Q: The target is a bacterial nucleotidyltransferase domain-containing protein, with this sequence: MLNGIVEILKKYLDPERIILFGSRTKENFYKNADFDIAVDNKKVDIRKKRKIMEAIEEVAGLYSCDLVFLGSVEKDFRNIILNTGKVIYERGRKG

The starting binder is a nanobody, numbered sequentially along its chain: EVQLVESGGGLVQAGGSLRLSCVASGIDIEHSIIAWYRQPPGNERDWVATIYKDIIAYADSVKGRFTVSRDNAKNTLYLQMNSLEPEDTATYYCWDYYEDIWGQGTLVTVSS

Co-folded model of the target and the binder:
């Protein structure tokens, strides 16, 4: 499931990093859990965002996903996400 | 249609407290990034705070004095302002990140 979301975001946005943050970094997946996902990119137009979210919903199953564009939020808010979240994809990361 | 309506502004003495409300319609505040901004008379809008779920960020000028909270059942965001100073005098706005929508604002005047 997360791998499917990562591949969709790579396809549409080619992000530098994808970050999982919020309550879904914890072990509480059984209560209609939402995934909070952030990408480095600036916000895209509403039609492109809609396509991305539709594709994510097809692979998310019982989970819903919220997408945050870190290039388009305030610096202090962005830093909280970066400092508390978990990087689940990074472009050019060596094994 | 997305709409944000602020309320709770007024005249308060320095050192006092006020609580502002931002009632949202057309969006689900639980899943939105919402920010408070303020515009002092004759100045630009300054960022105050942003909230998304359990993540809250504050401007340095208001840390320790202002607290953001929300009531998801009422689709309402709150700004609790304590230890108010004349420099806090401004029109306070809430702003929705995804729709890029502003409320009409609510005026806070802090007298010395």
């Amino acid at each position: 499931m997360l791998n499917g979301i990562v591949e969709i975001l790579k396809k549409y946005l080619d992000p530098e990093r994808i970050i999982l943050f919020g309550s879904r970094t914890k072990e509480n997946f059984y209560k209609n859990a939402d995934f909070d996902i952030a990408v480095d990119n600036k916000k895209v137009d509403i039609r492109k965002k809609r396509k991305i979210m539709e594709a994510i919903e097809e692979v998310a199953g019982l989970y819903s996903c919220d997408l945050v564009f870190l290039g388009s939020v305030e610096k202090d808010f962005r830093n909280i996400i970066l400092n508390t979240g978990k990087v689940i994809y990074e472009r050019g990361r060596k094994g | 249609e997305v709409q944000l309506v602020e309320s709770g502004g007024g005249l308060v003495q320095a050192g006092g407290s006020l609580r502002l409300s931002c009632v949202a319609s057309g969006i689900d505040i639980e899943h939105s990034i919402i920010a408070w901004y303020r515009q002092p008379p004759g100045n630009e809008r300054d960022w105050v705070a942003t909230i998304y779920k359990d993540i809250i960020a504050y401007a340095d000028s208001v840390k320790g004095r202002f607290t953001v909270s929300r009531d998801n059942a009422k689709n309402t965001l709150y700004l609790q302002m304590n230890s108010l100073e004349p420099e806090d005098t401004a029109t306070y706005y809430c702003w929705d990140y995804y729709e890029d929508i502003w409320g009409q604002g609510t005026l806070v005047t802090v007298s010395s």

A: All structures and binding effects here are computed predictions, not laboratory measurements.

Q: Round 1 changes the binder with T50→Y and Y52→A. Is the target predicted to be held more firmly than by the reference, meaning the best design so far?

A: No, less firmly, so the starting design remains the reference. In its CDR2 loop, T50 rests against the target's F77, while Y52 contacts the target's F21, D36, V68 and F77 and hydrogen-bonds to D36 and D66. The variant has no reliable binding pose. Losing the ring at 52 or crowding position 50 could be responsible.

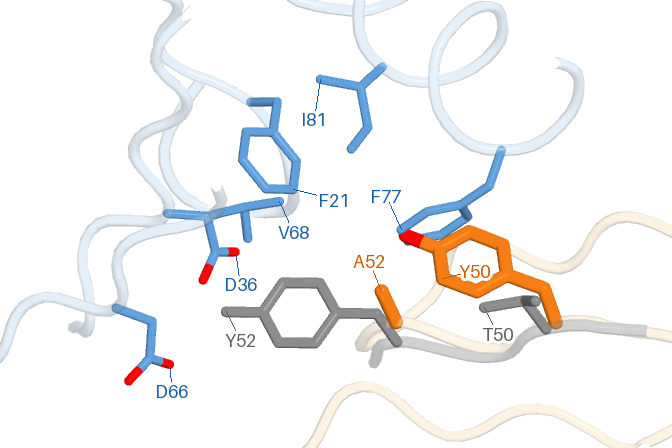
Y52→A and T50→Y laid onto the earlier design's pose near target F21, D36 and F77, with old side chains gray, new ones orange and target residues blue. Throughout, dashed lines are the polar contacts of just the one model drawn; the description keeps to bonds found in a majority of the models.

Q: Round 2, true or false: I33→M, I55→L and Y97→Q strengthen predicted binding.

A: False; it is essentially unchanged, and the reference stays. M33 in CDR1 keeps isoleucine's contacts with target V68 and F77, and L55 keeps those with target F21, F77 and I80, as suits a swap between greasy side chains. In CDR3, Y97 lay against target K43, S72 and V73, whereas Q97 only grazes F69. The binder's K53 also loses its salt bridge to target D66, and its Y98 a hydrogen bond to target L67, apparently at little net cost.

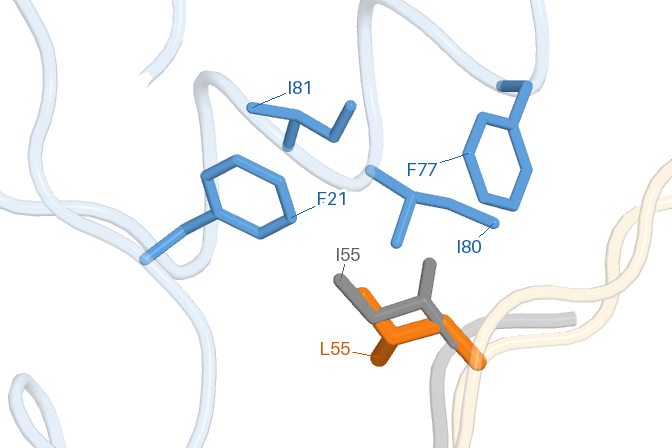
I55→L beside target F21, F77, I80 and I81.

Q: In round 3, is the variant with Y52→F and Y98→F a poorer binder in the model?

A: No, it is predicted to bind better and becomes the reference. Each change removes a hydroxyl. F52 stays against target F21, D36 and F77 but gives up tyrosine's hydrogen bonds and its V68 contact. F98 leaves target K49 and L67 for D66 and V68. Burying a hydroxyl costs it its bonds to water, so plain rings may suit this partly greasy surface, though neither change can be credited separately.

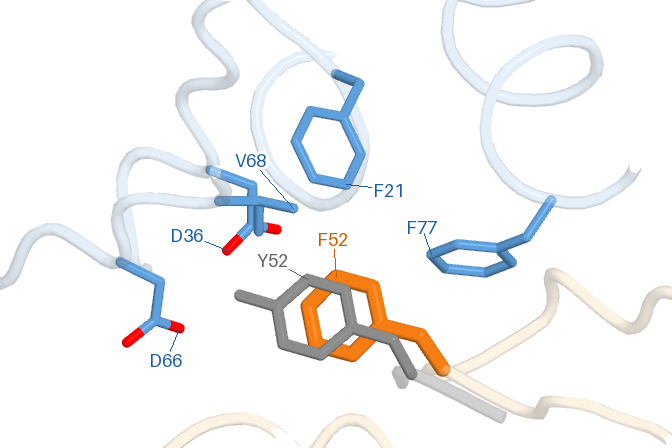
Y52→F among target F21, D36, D66, V68 and F77.

Q: If round 4 makes K53→N, Y58→R and Y97→D, do we lose predicted affinity?

A: Yes, it falls, and the model cannot place the variant with confidence. The binder's K53 formed salt bridges with target D34 and D36, which neutral asparagine cannot replace. That is a plausible cause, but Y97 also loses the ring that met target K43, V68 and V73. Y58 only brushed target D76.

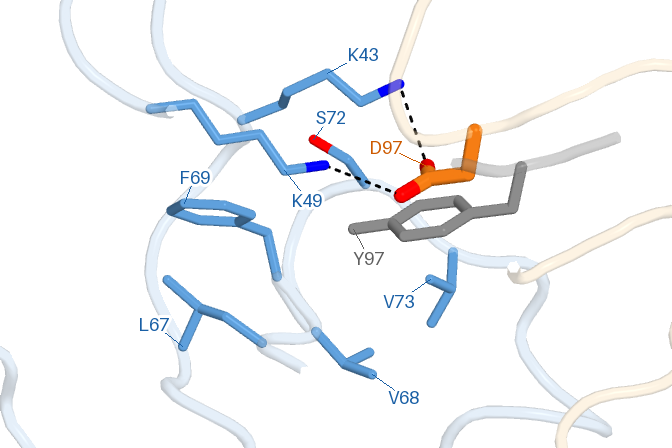
Y97→D near target K43, V68, F69 and V73.

Q: I'm curious whether round 5, F52→I with Y58→H, gives a firmer modelled hold than the reference.

A: No, a far weaker one, with no dependable pose. F52 lay against target F21, D36 and F77, and branched isoleucine probably cannot reproduce the fit of a flat ring among those aromatic residues. Position 58 had little contact to lose, so suspicion falls mainly on 52.

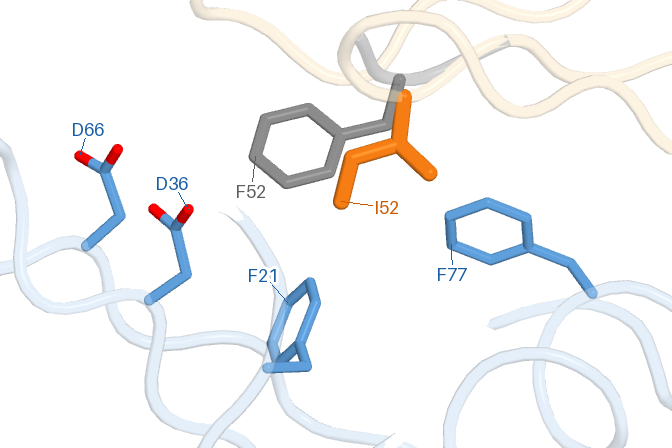
F52→I laid onto the earlier design's pose, near target F21, D36, D66 and F77.

Q: Round 6, true or false: Y97→W improves predicted binding.

A: False; it gets weaker. The binder's Y97 fitted against target K43, V68 and V73, hydrogen-bonding to F69's backbone and, through its own backbone, to K43. Tryptophan yields no trustworthy pose, which suggests its larger ring system is hard to accommodate here.

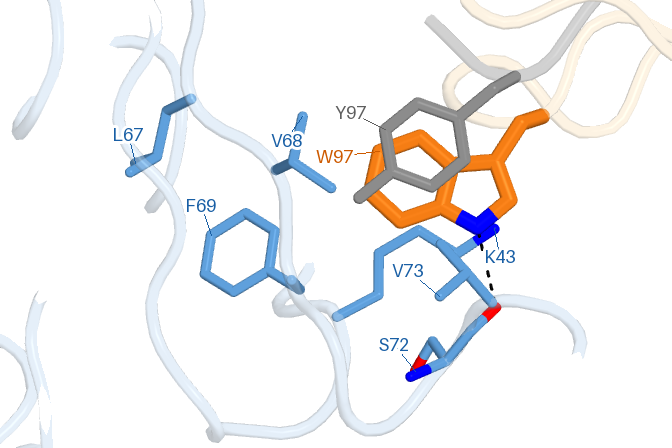
Y97→W near target K43, V68, F69, S72 and V73.

Q: Does round 7, F52→V with Y58→R, make a poorer predicted binder?

A: Yes, a much poorer one, and its position on the target is uncertain. Valine is smaller still than isoleucine and would probably leave a gap beside target F21 and F77. Being hydrophobic seems insufficient at 52, although the accompanying change at 58 again prevents a clean attribution.

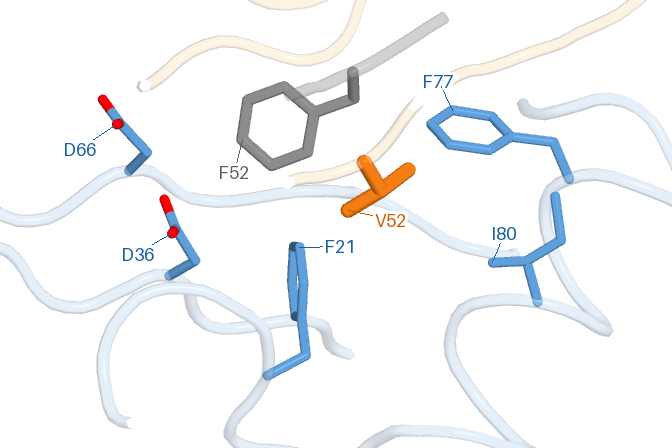
F52→V near target F21, D36, D66 and F77.

Q: With Y97→N in round 8, would we expect to lose affinity?

A: No, we are predicted to gain it, and this becomes the reference. N97 gives up tyrosine's nonpolar contacts and its bond to target F69, keeps the backbone hydrogen bond to K43, and adds one to the backbone of target S72. A short amide appears well suited to this target loop. Elsewhere, the binder's H31 gains a hydrogen bond to target D66 and F98 leaves D66 and V68, so wider resettling may contribute.

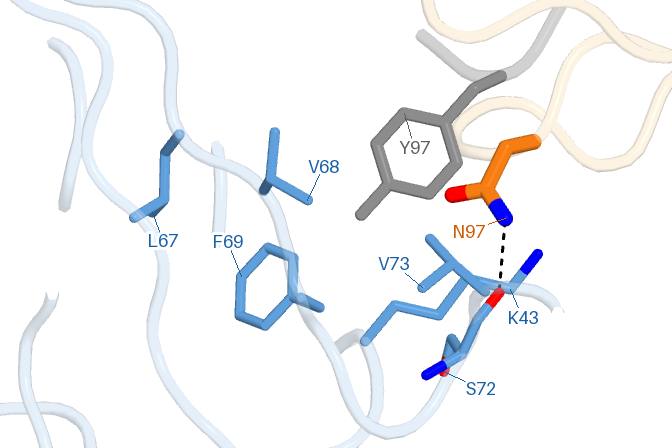
Y97→N near target K43, F69, S72 and V73.

Q: For round 9, does A57→L leave the target more firmly bound in the prediction?

A: No, far less firmly. The binder's A57, in CDR2, sits against D76 and F77 on a target helix. With leucine, no convincing pose emerges. The likely reading is that a methyl group fits this space and a larger side chain pushes the surfaces apart.

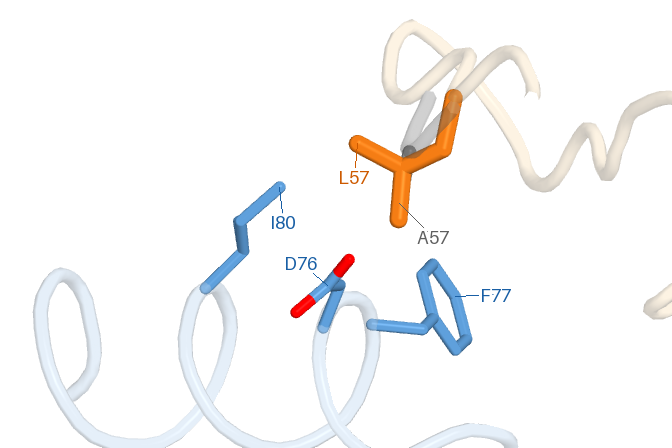
A57→L beside target D76, F77 and I80.

Q: Round 10, true or false: F52→Y with I55→F strengthens computed binding.

A: False; it weakens. Y52 hydrogen-bonds to target D36 but loses phenylalanine's contact with D66. F55 retains isoleucine's contacts with target F21, F77 and I80 and also reaches G22, while the binder's F98 loses touch with target F69. The new contacts evidently do not pay off, perhaps because the hydroxyl or the added bulk disturbs the fit.

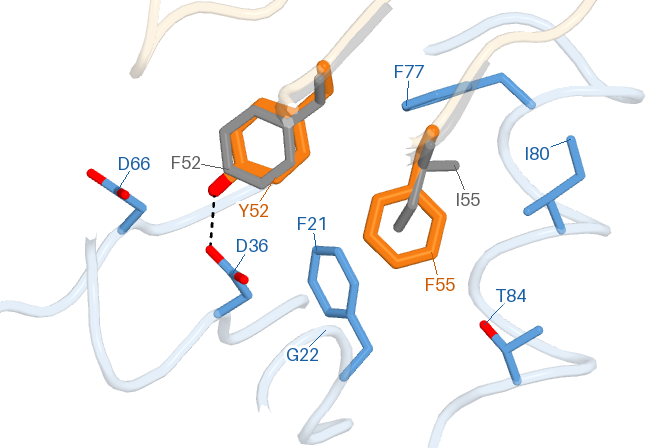
F52→Y and I55→F near target F21, G22, D36, D66, F77 and I80.

Q: Round 11 combines E30→R, Y58→V and D100→N. Is this variant expected to be a poorer binder?

A: No, a better one by prediction, and it is the new reference. The contacts do not explain why. Before and after, binder position 30 has no lasting contact, 58 just skims target D76, and 100 just skims target K43. The binder becomes more positive, which might suit the target's acidic residues, but no change is isolated.

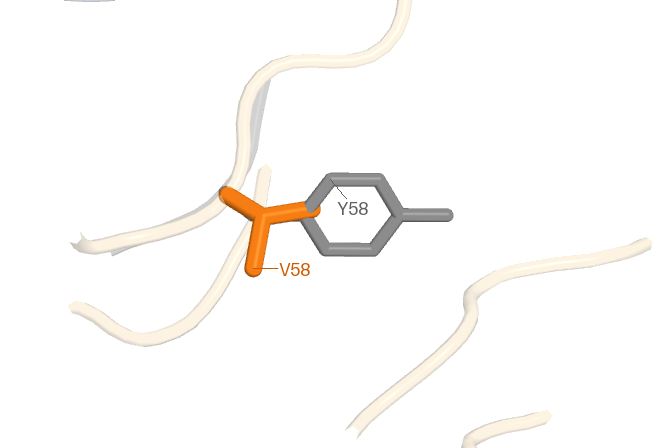
Y58→V, with no target residue close enough to be drawn.

Q: If round 12 makes F52→Q, I55→V and A57→L, does modelled affinity drop?

A: Yes, steeply, and the pose is unresolved. All three binder positions touched target F77, with F52 and I55 also meeting F21. Glutamine removes the ring, valine shortens the reach toward target I80, and leucine at 57 was already damaging alone. Their shares cannot be separated.

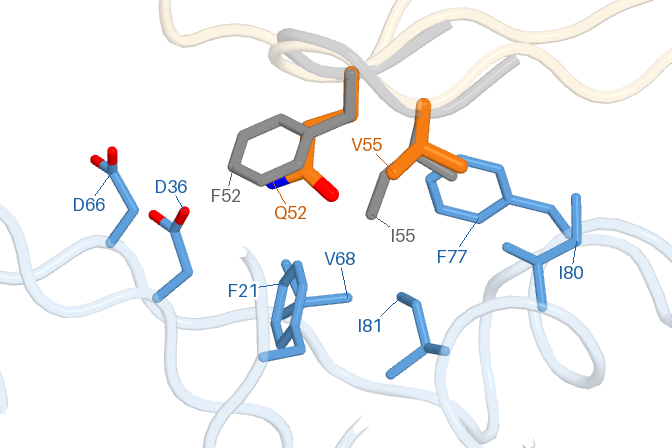
F52→Q and I55→V laid onto the earlier design's pose, near target F21, V68, F77 and I80.

Q: What about round 13, T50→R and I55→Y: is the predicted grip firmer than the reference's?

A: No, it is much looser, with no credible pose. The binder's T50 hydrogen-bonded to target E74 while touching F77, and I55 nestled against target F21, F77 and I80. Arginine could in principle pair with E74, but both replacements are much bigger and may overfill the space around F77.

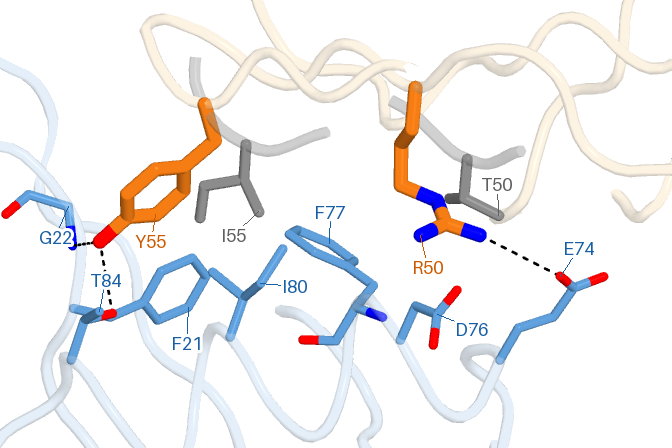
I55→Y and T50→R near target F21, E74, F77 and I80.

Q: Round 14, true or false: A57→L, made on the current reference, strengthens predicted binding.

A: False; binding is far weaker, and again the model settles on no pose. A57 still lies against target D76 and F77, and having the smaller valine at neighboring binder position 58 does not seem to make room for leucine.

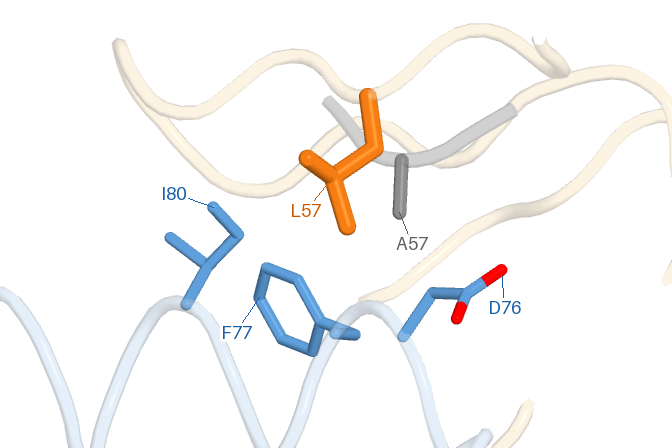
A57→L next to target D76, F77 and I80.

Q: Is the E99→R variant of round 15 a poorer binder, as computed?

A: No, it is computed to bind better and takes over as the reference. Glutamate and arginine at this CDR3 position both make only glancing contact with target I46, so direct contacts offer no explanation. Reversing the charge may improve longer-range electrostatics, but that is an inference.

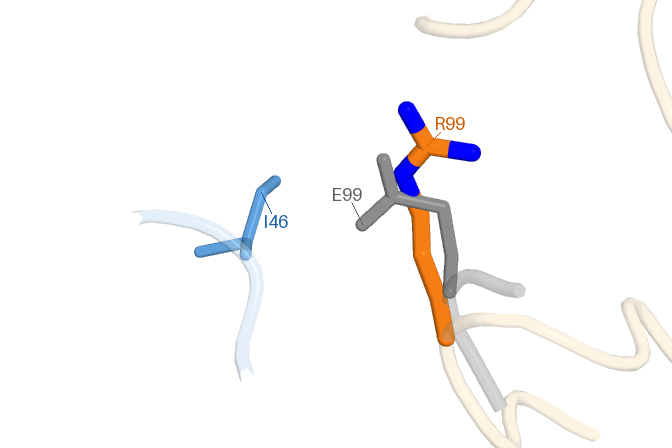
E99→R near target I46.

Q: If round 16 brings A57→R, N97→W and R99→W, do we lose predicted affinity?

A: Yes, a great deal, and no reliable pose remains. Arginine puts a long side chain where A57 fitted against target D76 and F77. Tryptophan removes the amide of N97 that bonded to target S72, at a position where it already did poorly alone. Either could matter more than replacing R99, which hardly met target I46.

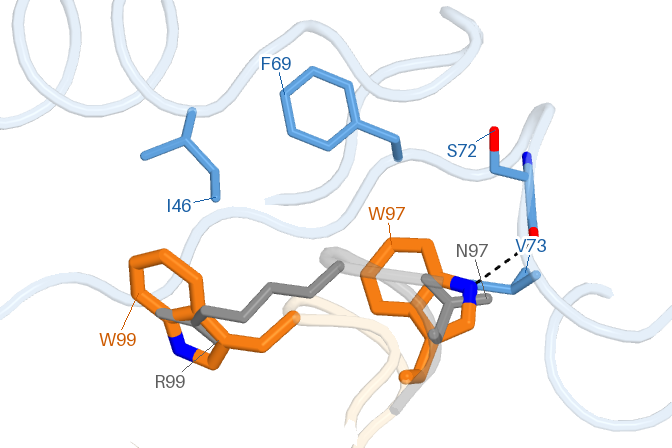
N97→W and R99→W near target I46, F69, S72 and V73.

Q: I'd like to know whether round 17, with F52→Y, N97→Y and R99→T, is modelled to hold the target more firmly.

A: No, far less firmly. Y52 gains a hydrogen bond to target D36 but loses contact with D66 and V68. Y97 returns to target K43, V68 and V73 and bonds to F69's backbone instead of S72's. T99 has no steady partner. The binder's H31 and T50 also lose their hydrogen bonds to target D66 and E74. Each change replaces a residue introduced in a favorable round, so the losses may add up.

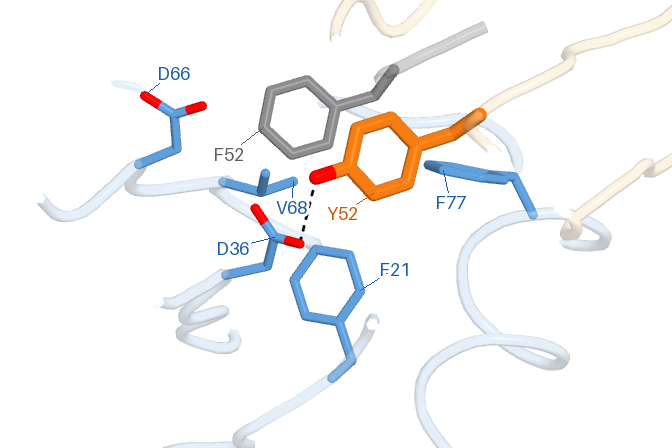
F52→Y among target F21, D36, D66, V68 and F77.

Q: Round 18, true or false: I33→P strengthens predicted binding.

A: False; it becomes much weaker. The binder's I33 bridged target V68 and F77, but proline reaches only F77. The binder's F98 shifts toward V68 and away from target K43, I46 and K49. Proline's shorter reach and constrained backbone may therefore disturb CDR3 as well as CDR1.

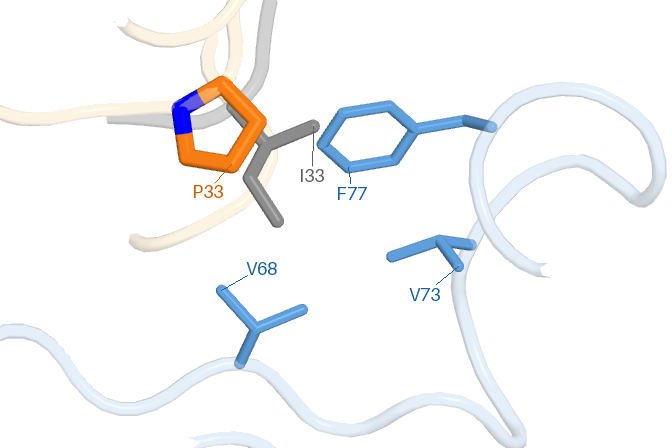
I33→P near target V68, V73 and F77.

Q: Which design comes out best overall?

A: The one from round 15, carrying E30→R, Y52→F, Y58→V, Y97→N, Y98→F, E99→R and D100→N. It has a confidently modelled interface and is predicted to bind far better than the start. Its sequence is: EVQLVESGGGLVQAGGSLRLSCVASGIDIRHSIIAWYRQPPGNERDWVATIFKDIIAVADSVKGRFTVSRDNAKNTLYLQMNSLEPEDTATYYCWDNFRNIWGQGTLVTVSS

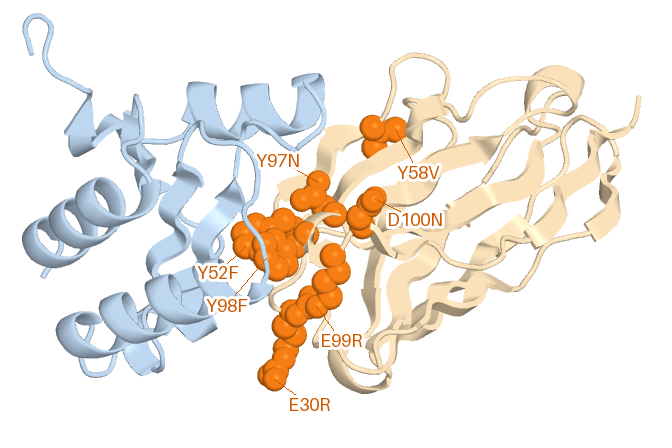
The whole final complex, with the target pale blue, the binder pale orange and side chains that differ from the start as orange spheres.

Q: What does this target want from a binder?

A: The predictions favor a close hydrophobic fit over target F21, V68, F77 and I80. On the binder, that means phenylalanine at 52, medium-sized nonpolar side chains at 33 and 55, small threonine at 50 and alanine at 57.

Around that patch, the favored design sets K53 against target D34, D36 and D66, hydrogen-bonds H31 to D66, and meets target E74 with T50 and the framework's Y37 and W47. In CDR3, the predictions prefer asparagine at 97 for target S72's backbone, with F98 lying against target K43, I46, K49 and F69. Replacing acidic residues at the binder's periphery also looks helpful, though only E99→R shows this on its own.

The predictions argue most directly against bulk at 57, tryptophan at 97 and proline at 33. From combined changes, they also discourage losing the ring at 52, giving up the charge at 53, and placing large side chains at 50 or 55.